# A minibinder against an OmpA-like domain

The surface covered by this 71-residue minibinder ran across the strands of an OmpA-like domain-containing protein from Alphaproteobacteria and onto neighbouring loops and helices. It offered aromatic and aliphatic side chains, along with polar and charged ones.

Target sequence: MGRHAWPIIIAMCVALAACLDNQQALQSSDPIYTMVFFATDSVTLNKRAQDQLTNTVKEPTPPIRAALQPNSKAKICVTGHTDKVGPETINKEVAQRRADAVAKYLVGLGVPEQRIVTASLGSSKPLVVTGPGVPEISNRRVEVVFGC

Starting binder sequence: MKLKLRHVVKVKEKDGYYLYIFFFNDEDDPDDPDNYGPPIILYVKNMEEALEKVKKKQPDVTYDEIKKHLQ

The two are predicted to dock like this:
Amino acid sequence: MGRHAWPIIIAMCVALAACLDNQQALQSSDPIYTMVFFATDSVTLNKRAQDQLTNTVKEPTPPIRAALQPNSKAKICVTGHTDKVGPETINKEVAQRRADAVAKYLVGLGVPEQRIVTASLGSSKPLVVTGPGVPEISNRRVEVVFGC
Amino acid sequence: MKLKLRHVVKVKEKDGYYLYIFFFNDEDDPDDPDNYGPPIILYVKNMEEALEKVKKKQPDVTYDEIKKHLQ
């Protein structure tokens, strides 16, 4: 009985689309996030990173579009990361500066500053597992989650 | 320029879903961020679904290539 409410919610979503978009978006193959990469010790968004962020915000997938609606309560989480090169105190600082650079760029695209949350994880959460001191561009990144 | 698959990262998510992240770059300098294309990020139940979806954007990707680069 209660498990059949899903089809009714979908039918009502034609009439109440804003209420249910986030649930359906989280079940789809379309991601709610993107990521951009940095050279060693850089906090500068290169043109490829800028274009990627611009396209993500200006041509969003359905779940990102839902999170970006003016009446959405969704937060945009911007998390900085490094590879395992260098002291962790520096990595934490670099990762925060990377997150701040991305957040500033998103504000320039029209994302309200109060909806953006920045964080730094330094080298503690690598995507590609490496040994200590190993440079890895896939870990020198900022992850942006639309609806965290 | 044709992008080459460099890494595949599989992250377990909730409700039996996985996040598959495909990293592509061109062949010239794989460590230069200007050579990295946007990652393809998929929220899927299994590798077969990931392959089906990634091929829509990168048709040359194969199951064996995904397994070769899987972290």
């Amino acid at each position: 009985m209660g498990r059949h409410a899903w089809p009714i919610i979908i039918a009502m979503c034609v009439a109440l689309a804003a209420c249910l978009d986030n649930q359906q978006a989280l079940q789809s193959s379309d991601p709610i996030y993107t990521m951009v990469f940095f050279a060693t010790d850089s906090v500068t968004l290169n043109k490829r990173a800028q274009d990627q962020l611009t396209n993500t915000v200006k041509e969003p997938t359905p779940p990102i579009r839902a999170a970006l609606q003016p009446n959405s309560k969704a937060k945009i989480c911007v998390t900085g990361h490094t590879d395992k090169v260098g002291p962790e105190t520096i990595n934490k600082e670099v990762a925060q500066r990377r997150a701040d650079a991305v957040a500033k760029y998103l504000v320039g695209l029209g994302v309200p500053e109060q909806r953006i949350v920045t964080a730094s994880l330094g080298s503690s959460k690598p995507l590609v597992v490496t040994g200590p001191g190993v440079p890895e561009i896939s870990n020198r990144r900022v992850e942006v989650v639309f609806g965290c | 320029m044709k992008l080459k698959l460099r890494h595949v990262v599989k992250v377990k998510e909730k409700d039996g879903y996985y996040l598959y992240i495909f990293f592509f770059n061109d062949e010239d300098d794989p460590d230069d961020p200007d050579n990295y294309g946007p990652p393809i990020i998929l929220y899927v139940k299994n590798m077969e679904e990931a392959l089906e979806k990634v091929k829509k954007k990168q048709p040359d990707v194969t199951y064996d290539e995904i397994k070769k680069h899987l972290q």

All structures and binding outcomes here came from computational prediction, with nothing measured at the bench. Each design was built on and compared with the template, meaning the best binder up to that point. All changes were to the binder.

## 1. p.Tyr43Lys

Binder Tyr43, in the third strand, grazed target Leu26, Ser28 and Ser29. Replacing it with lysine was predicted to impair binding, and the template was kept. The variant could not be placed reliably on the target, and such light contacts did not explain why.

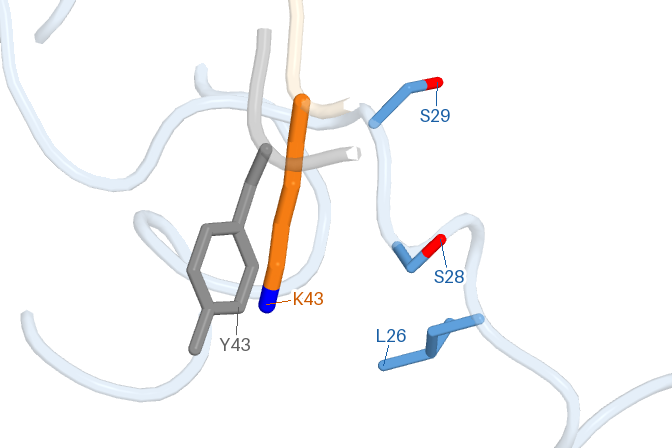
The p.Tyr43Lys change beside target Leu26, Ser28 and Ser29, with the old side chain gray, the new one orange and target residues blue. Each close-up shows one of several predicted models, with close polar atoms joined by dashes; a bond that most other predictions lack is treated as absent in the text.

## 2. p.Pro38Ser/p.Lys53His

Binder loop residue Pro38 rested on target Gln52, and Lys53, in the first helix, hydrogen-bonded to target Ser29. Computed binding went down, so neither change was retained. The pose became uncertain. Serine may have loosened the loop, or histidine may have been too short to reach its partner.

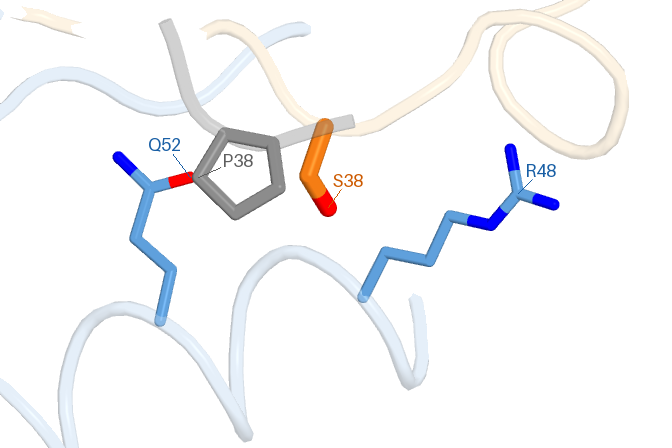
The p.Pro38Ser change with target Arg48 and Gln52.

## 3. p.Asp64Glu

Asp64, in the binder's second helix, had no lasting contact with the target. Predicted binding was about the same with glutamate, and the template stayed. The new side chain kept the charge and likewise found no steady partner.

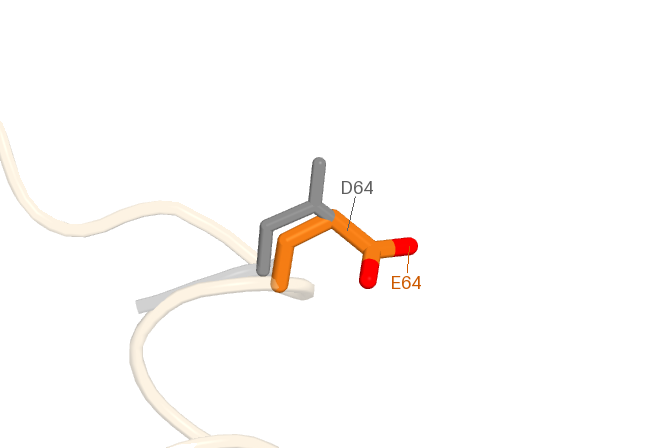
The p.Asp64Glu change, with no target residue near enough to draw.

## 4. p.Asp32Glu

Binder loop residue Asp32 only brushed target Ile137. Lengthening it left computed binding essentially unchanged, and the change was set aside. Glutamate touched just as lightly. A salt bridge appeared between binder Asp31 and target Arg140, without evident benefit.

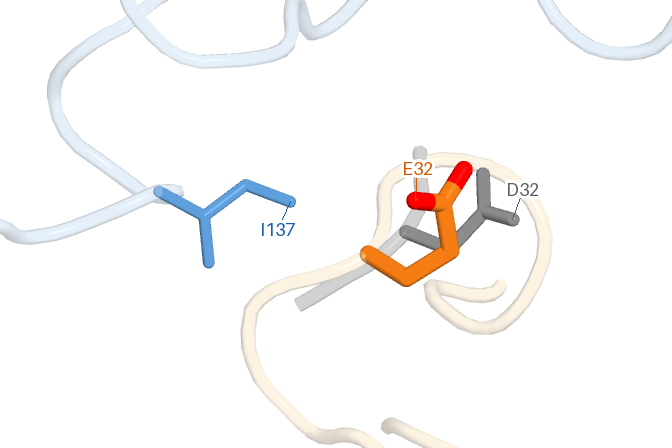
The p.Asp32Glu change next to target Ile137.

## 5. p.Asp32Asn/p.Asn35Lys

In the same binder loop, Asp32 and Asn35 lay at the fringes of target Ile137 and Arg48, respectively. The pair of changes was predicted to improve binding and gave a new template. Both contacts remained faint. Binder Asp31 again paired with target Arg140, but that had not helped design 4. Reducing the acidic loop's net negative charge may have mattered, though neither change was tested alone.

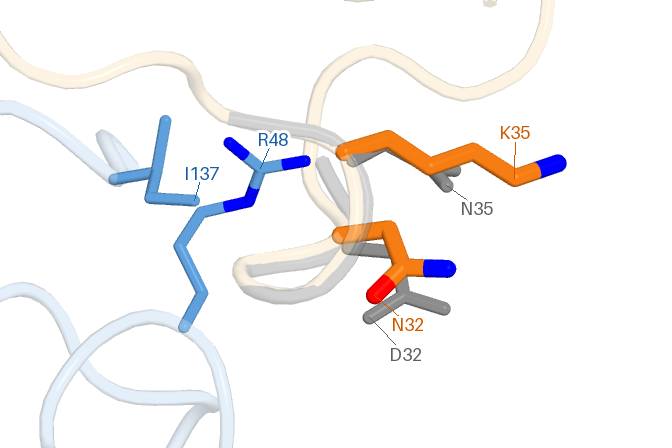
The p.Asp32Asn/p.Asn35Lys changes with target Ile137 and Arg48.

## 6. p.Lys55Arg

Lys55, in the binder's first helix, made no consistent target contact. Arginine made no appreciable difference to predicted binding and was not adopted. It preserved the positive charge and also stayed out of the interface.

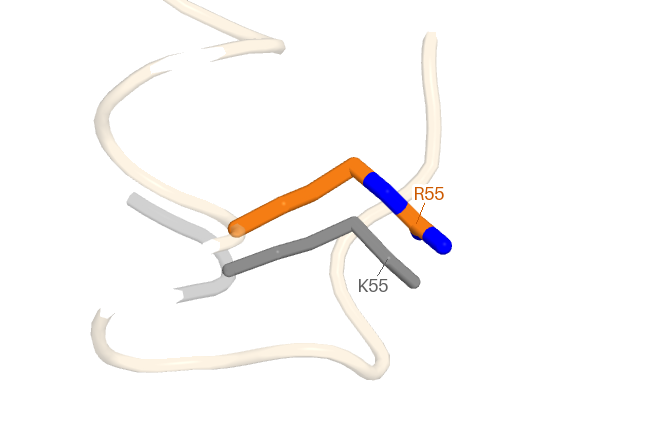
The p.Lys55Arg change, with no target residue within drawing range.

## 7. p.Phe23Tyr

Phe23, in the binder's second strand, lay against target Met35, Phe37 and Ser138. With tyrosine, computed binding went down, and the template stood. No dependable pose emerged. The added hydroxyl may have been too bulky or too polar for this largely hydrophobic spot.

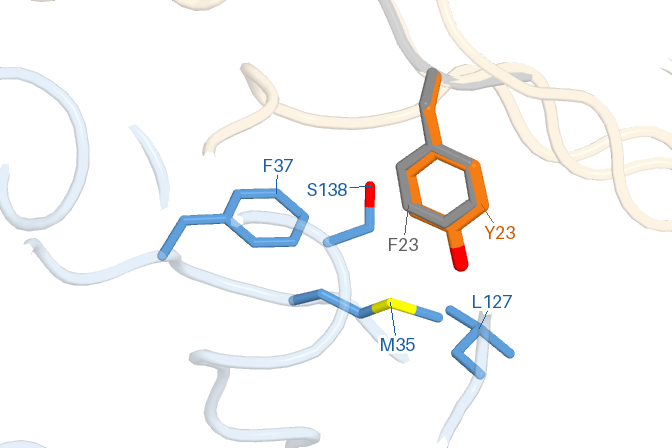
The p.Phe23Tyr change, overlaid on the template's pose, with target Met35, Phe37, Leu127 and Ser138.

## 8. p.Pro33Thr/p.Ile41Leu/p.Gln71Ile

Binder loop residue Pro33 nestled against target Phe37, Phe38, Ala39 and Ile137, and its backbone hydrogen-bonded to target Asn46. Binder Ile41, in the third strand, covered target Pro31 and Tyr33, while the terminal Gln71 met target Val128.

This combination was predicted to impair binding and was dropped. Thr33 bonded to target Asn46 but packed only on Ile137, Leu41 merely skimmed target Tyr33 and Met35, and Ile71 stayed on target Val128. Binder Tyr36 gained a backbone bond to target Arg48 but lost its hold on Phe37 and Ser138. Thinner packing was a plausible cause, with no single change to blame.

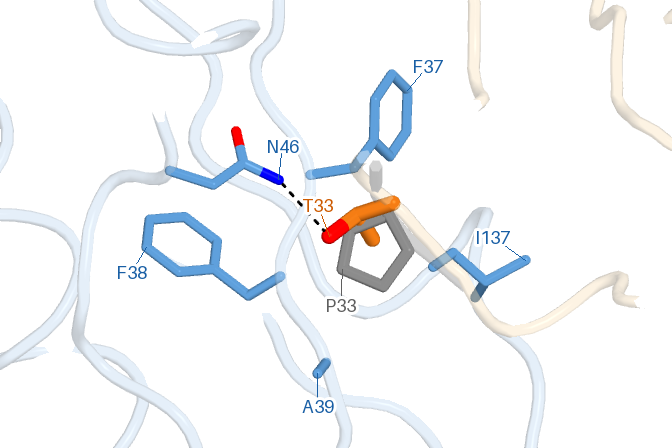
The p.Pro33Thr change among target Phe37, Phe38, Ala39, Asn46 and Ile137.

## 9. p.Tyr43Lys

In the current template, binder Tyr43 leaned on target Ser28 and shared a backbone-to-backbone hydrogen bond with it. Computed binding went up, and the lysine variant became the template. Both the packing and the backbone bond moved to target Ser29, perhaps a better alignment for the strand. The same change had fared worse in design 1, so its value apparently depended on the intervening loop changes.

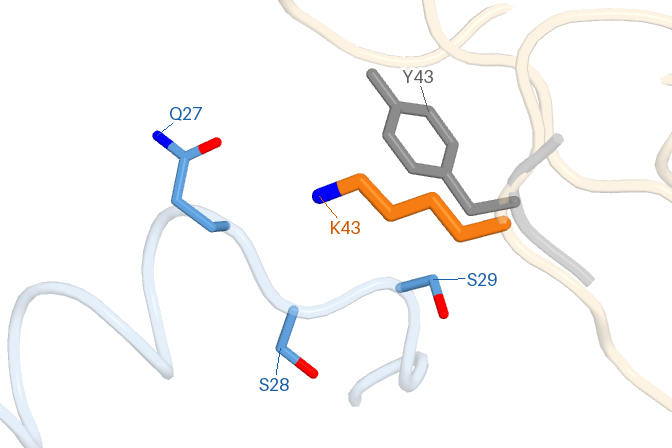
The p.Tyr43Lys change alongside target Gln27, Ser28 and Ser29.

## 10. p.Ile21His

Ile21, in the binder's second strand, contacted target Met35 and Leu127. Histidine left predicted binding roughly level and was not kept. It packed against and hydrogen-bonded to target Tyr33 instead, while hydrogen bonds from binder Asp31 to target Arg140 and binder Lys53 to target Ser29 disappeared. Gains and losses may have cancelled.

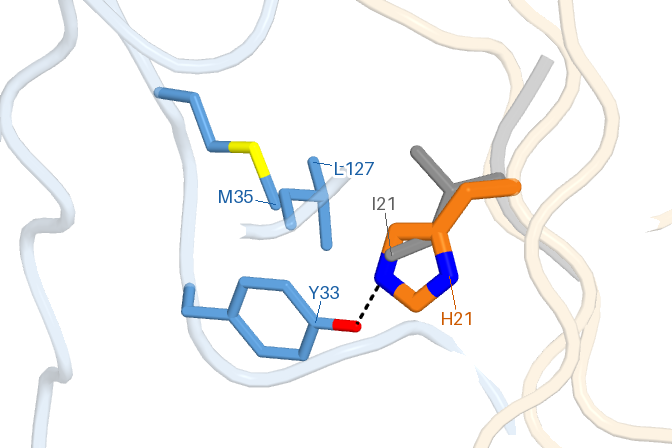
The p.Ile21His change with target Tyr33, Met35 and Leu127.

## 11. p.Arg6Phe/p.His7Gln/p.Glu13Ala

These positions lay in the binder's first strand. Arg6 formed a salt bridge with target Glu136, His7 hydrogen-bonded to that glutamate and rested on target Val128, and Glu13 grazed target Tyr33. Computed binding went down sharply, and the design was discarded. Its placement was unreliable. Replacing both partners of target Glu136 was a likely cause, although the effects could not be separated.

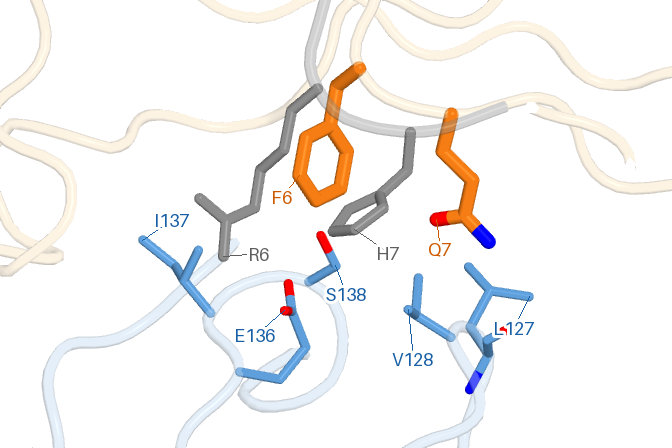
The p.Arg6Phe/p.His7Gln changes, overlaid on the template's pose, near target Val128 and Glu136.

## 12. p.Glu13Gln/p.Tyr36Phe/p.Pro39Arg

Binder Glu13 had only a glancing contact with target Tyr33. In the binder's loop, Tyr36 lay on target Phe37 and Ile137 and hydrogen-bonded to Ser138, while Pro39 also sat on target Phe37. Together the changes were predicted to impair binding severely, leaving the template in place. No trustworthy pose was found. Removing the tyrosine hydroxyl or putting a long, charged side chain on a hydrophobic patch could each have contributed.

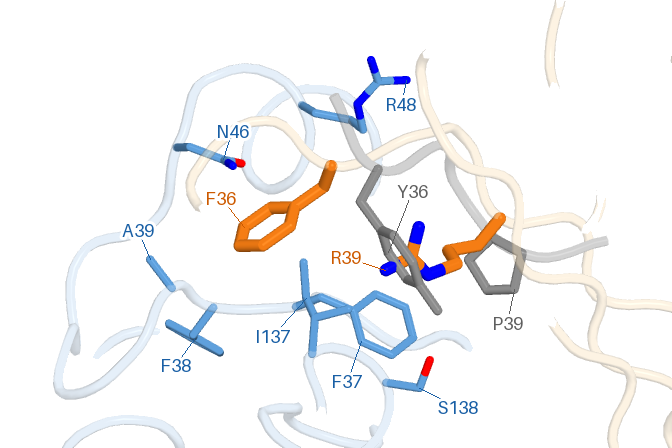
The p.Tyr36Phe/p.Pro39Arg changes with target Phe37, Arg48, Ile137 and Ser138.

## 13. p.Asn32Asp/p.Lys43Tyr

Binder Asn32 brushed target Ile137, and Lys43 met target Ser29 through packing and a backbone hydrogen bond. Restoring both starting residues sent computed binding down, so asparagine and lysine stayed. Asp32 remained peripheral. Tyr43 spread over target Ser29, Asp30 and Pro31 without the backbone bond. That loss or the added negative charge may have outweighed the broader contact.

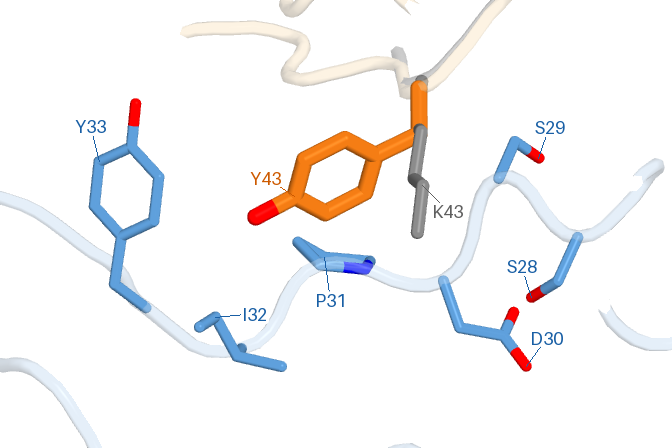
The p.Lys43Tyr change with target Ser29, Asp30 and Pro31.

## 14. p.Gly37Tyr

Binder loop residue Gly37 made marginal contact with target Arg48. Tyrosine was predicted to impair binding greatly and was rejected. The complex had no well-defined arrangement. The loop may have needed glycine's backbone freedom, or lacked room for a side chain.

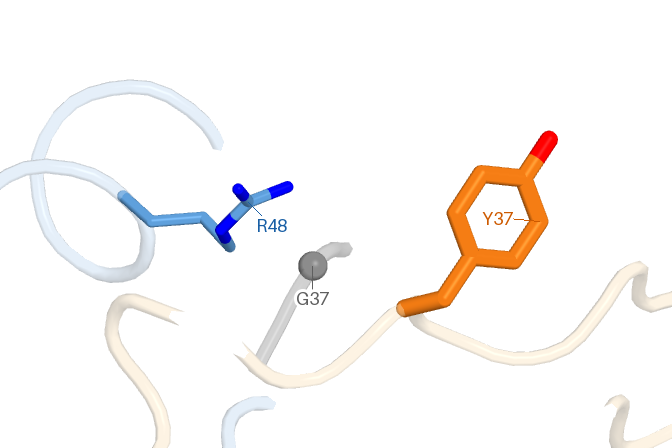
The p.Gly37Tyr change near target Arg48.

## 15. p.Leu19Asp

Leu19, in the binder's second strand, rested on target Tyr33. Computed binding went up with aspartate, which entered the template. It preserved the packing and added a hydrogen bond to the same tyrosine. A carboxylate can accept a bond from a phenolic hydroxyl, which probably made it the better partner.

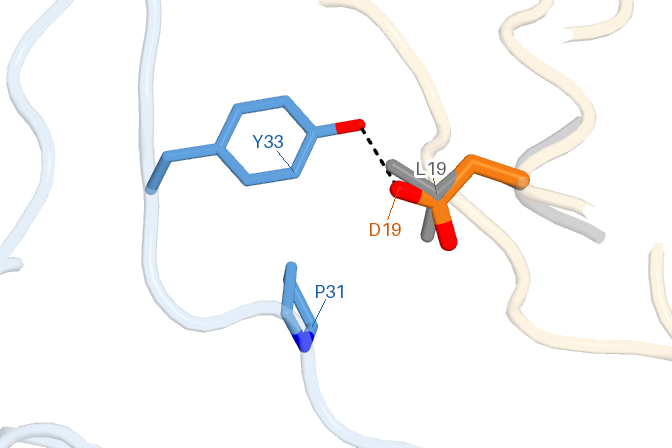
The p.Leu19Asp change with target Pro31 and Tyr33.

## 16. p.Phe23Leu

Binder Phe23 now touched target Phe37, Leu127 and Ser138. Leucine was predicted to improve binding and was carried forward. It retained only the packing on target Phe37, and binder Asp31 lost a backbone hydrogen bond to target Arg140, so the contacts did not explain the gain. Taken with design 7, the result suggested that a smaller nonpolar side chain fitted more easily.

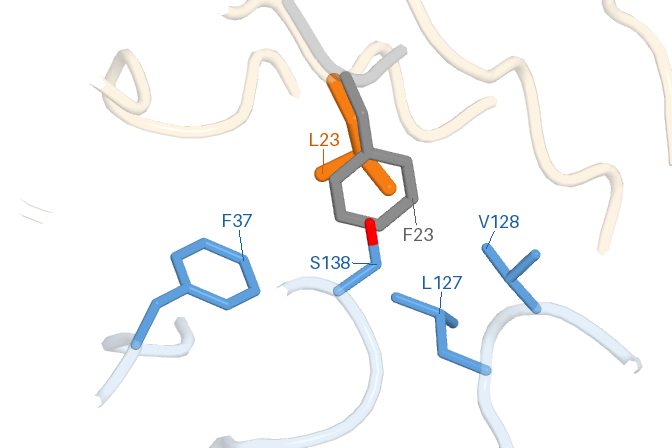
The p.Phe23Leu change amid target Phe37, Leu127, Val128 and Ser138.

## 17. p.Asp31Glu/p.Ile41Met

Binder loop residue Asp31 formed a salt bridge with target Arg140, and Ile41 covered target Pro31 and Tyr33. Computed binding went down, and the template was unchanged.

Glu31 kept the bridge, packed on target Ile137 and bonded to its backbone, but also approached the like-charged target Glu136. Met41 added contact with target Thr34. Binder Tyr36 gained a backbone bond to target Arg48, while binder Asp19 let go of target Tyr33. That loss or the repulsion may have outweighed the additions.

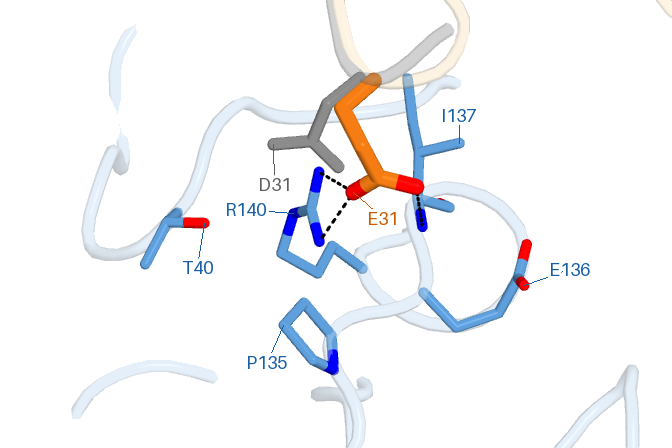
The p.Asp31Glu change with target Glu136, Ile137 and Arg140.

## 18. p.Ile21Arg/p.Pro33Ala/p.Pro38Asp

Binder Ile21 now lay on target Tyr33. Binder Pro33 contacted target Phe38, Ala39 and Ile137, with a backbone bond to Asn46, and binder Pro38 skimmed target Arg48 and Gln52. The combination was predicted to improve binding and became the template.

Arg21 hydrogen-bonded to target Tyr33 and lay along Leu127. Ala33 kept proline's contacts except target Ile137, and Asp38 formed a salt bridge with target Arg48 while packing on Gln52. Binder Leu23 reached target Leu127. The backbone bond to target Arg48 passed from binder Asp34 to Tyr36, and binder Asp31 lost its bridge to target Arg140. The new polar pairings plausibly helped, but no change could be credited individually.

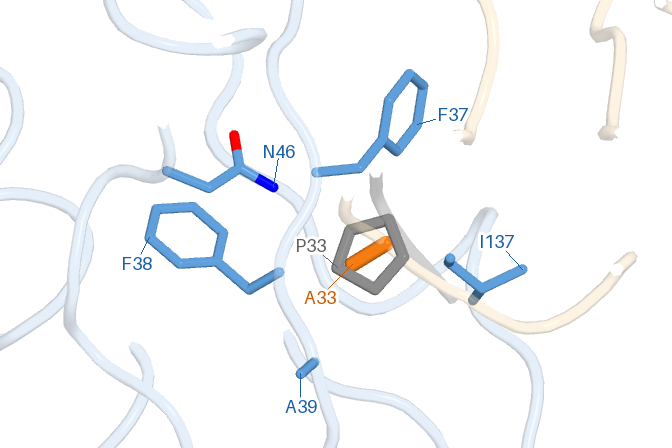
The p.Pro33Ala change among target Phe37, Phe38, Ala39, Asn46 and Ile137.

## 19. p.Arg6Asp/p.Gly37Gln

Binder Arg6 was salt-bridged to target Glu136, and Gly37 lightly touched target Phe37 and Arg48. Computed binding went down, and neither change was kept. Asp6 put a negative charge beside target Glu136, while Gln37's contacts stayed faint. Binder His7 gained packing on target Glu136, but binder Tyr36 lost its hydrogen bonds to target Arg48 and Ser138, and binder Pro39 left target Met35. Charge repulsion, a distorted loop or both could have been responsible.

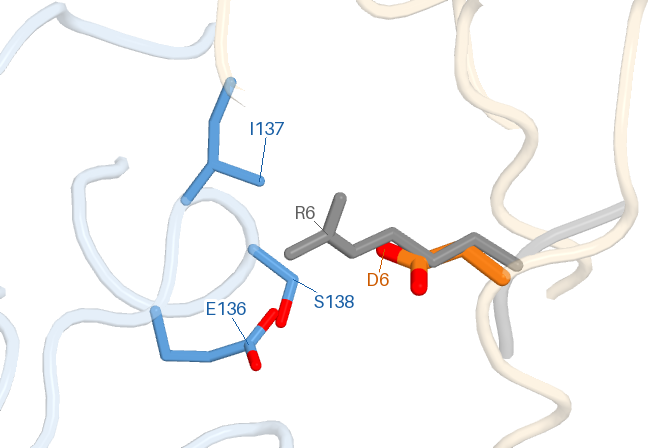
The p.Arg6Asp change facing target Glu136, Ile137 and Ser138.

## The resulting binder

Design 18 was the best overall, with a confidently modelled interface and far better predicted binding than the start. It carried p.Leu19Asp/p.Ile21Arg/p.Phe23Leu/p.Asp32Asn/p.Pro33Ala/p.Asn35Lys/p.Pro38Asp/p.Tyr43Lys.

Final binder sequence: MKLKLRHVVKVKEKDGYYDYRFLFNDEDDPDNADKYGDPIILKVKNMEEALEKVKKKQPDVTYDEIKKHLQ

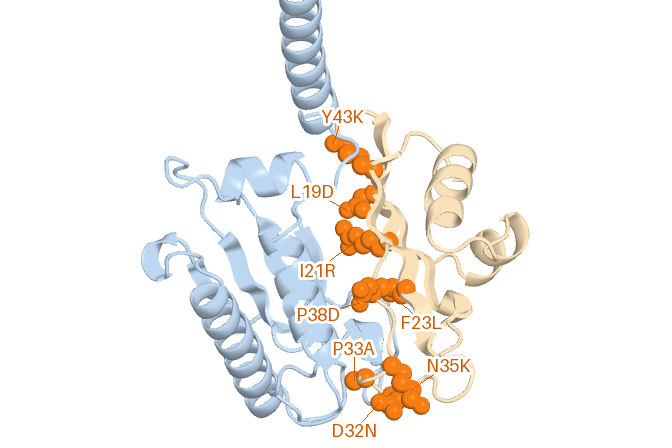
The whole final complex, with the target pale blue, the binder pale orange and side chains that differ from the start as orange spheres.

## What this target wants from a binder

The predictions favored nonpolar cover for target Pro31, Met35, Phe37 and Leu127, supplied by binder Val9, Leu23, Pro39 and Ile41. Binder Tyr36 both packed on this surface and hydrogen-bonded to target Ser138, while the small Ala33 fitted against target Phe38 and Ala39.

Around that core, the favored design had complementary polar partners: binder Arg6 and His7 for target Glu136, Asp19 and Arg21 for target Tyr33, Asp34 for target Asn46, and Asp38 for target Arg48. Binder Lys43 suited target Ser29, though it helped only once Asn32 and Lys35 were present. Among the kept changes, only those at binder positions 19, 23 and 43 were tested singly.

The predictions argued against an aromatic ring at binder position 23, especially tyrosine, and against bulk in place of binder Gly37. Less certainly, because the changes came in groups, they disfavored removing the partners of target Glu136, bringing acidic side chains close to it, or disturbing the hold of binder Tyr36 and Pro39 on the target.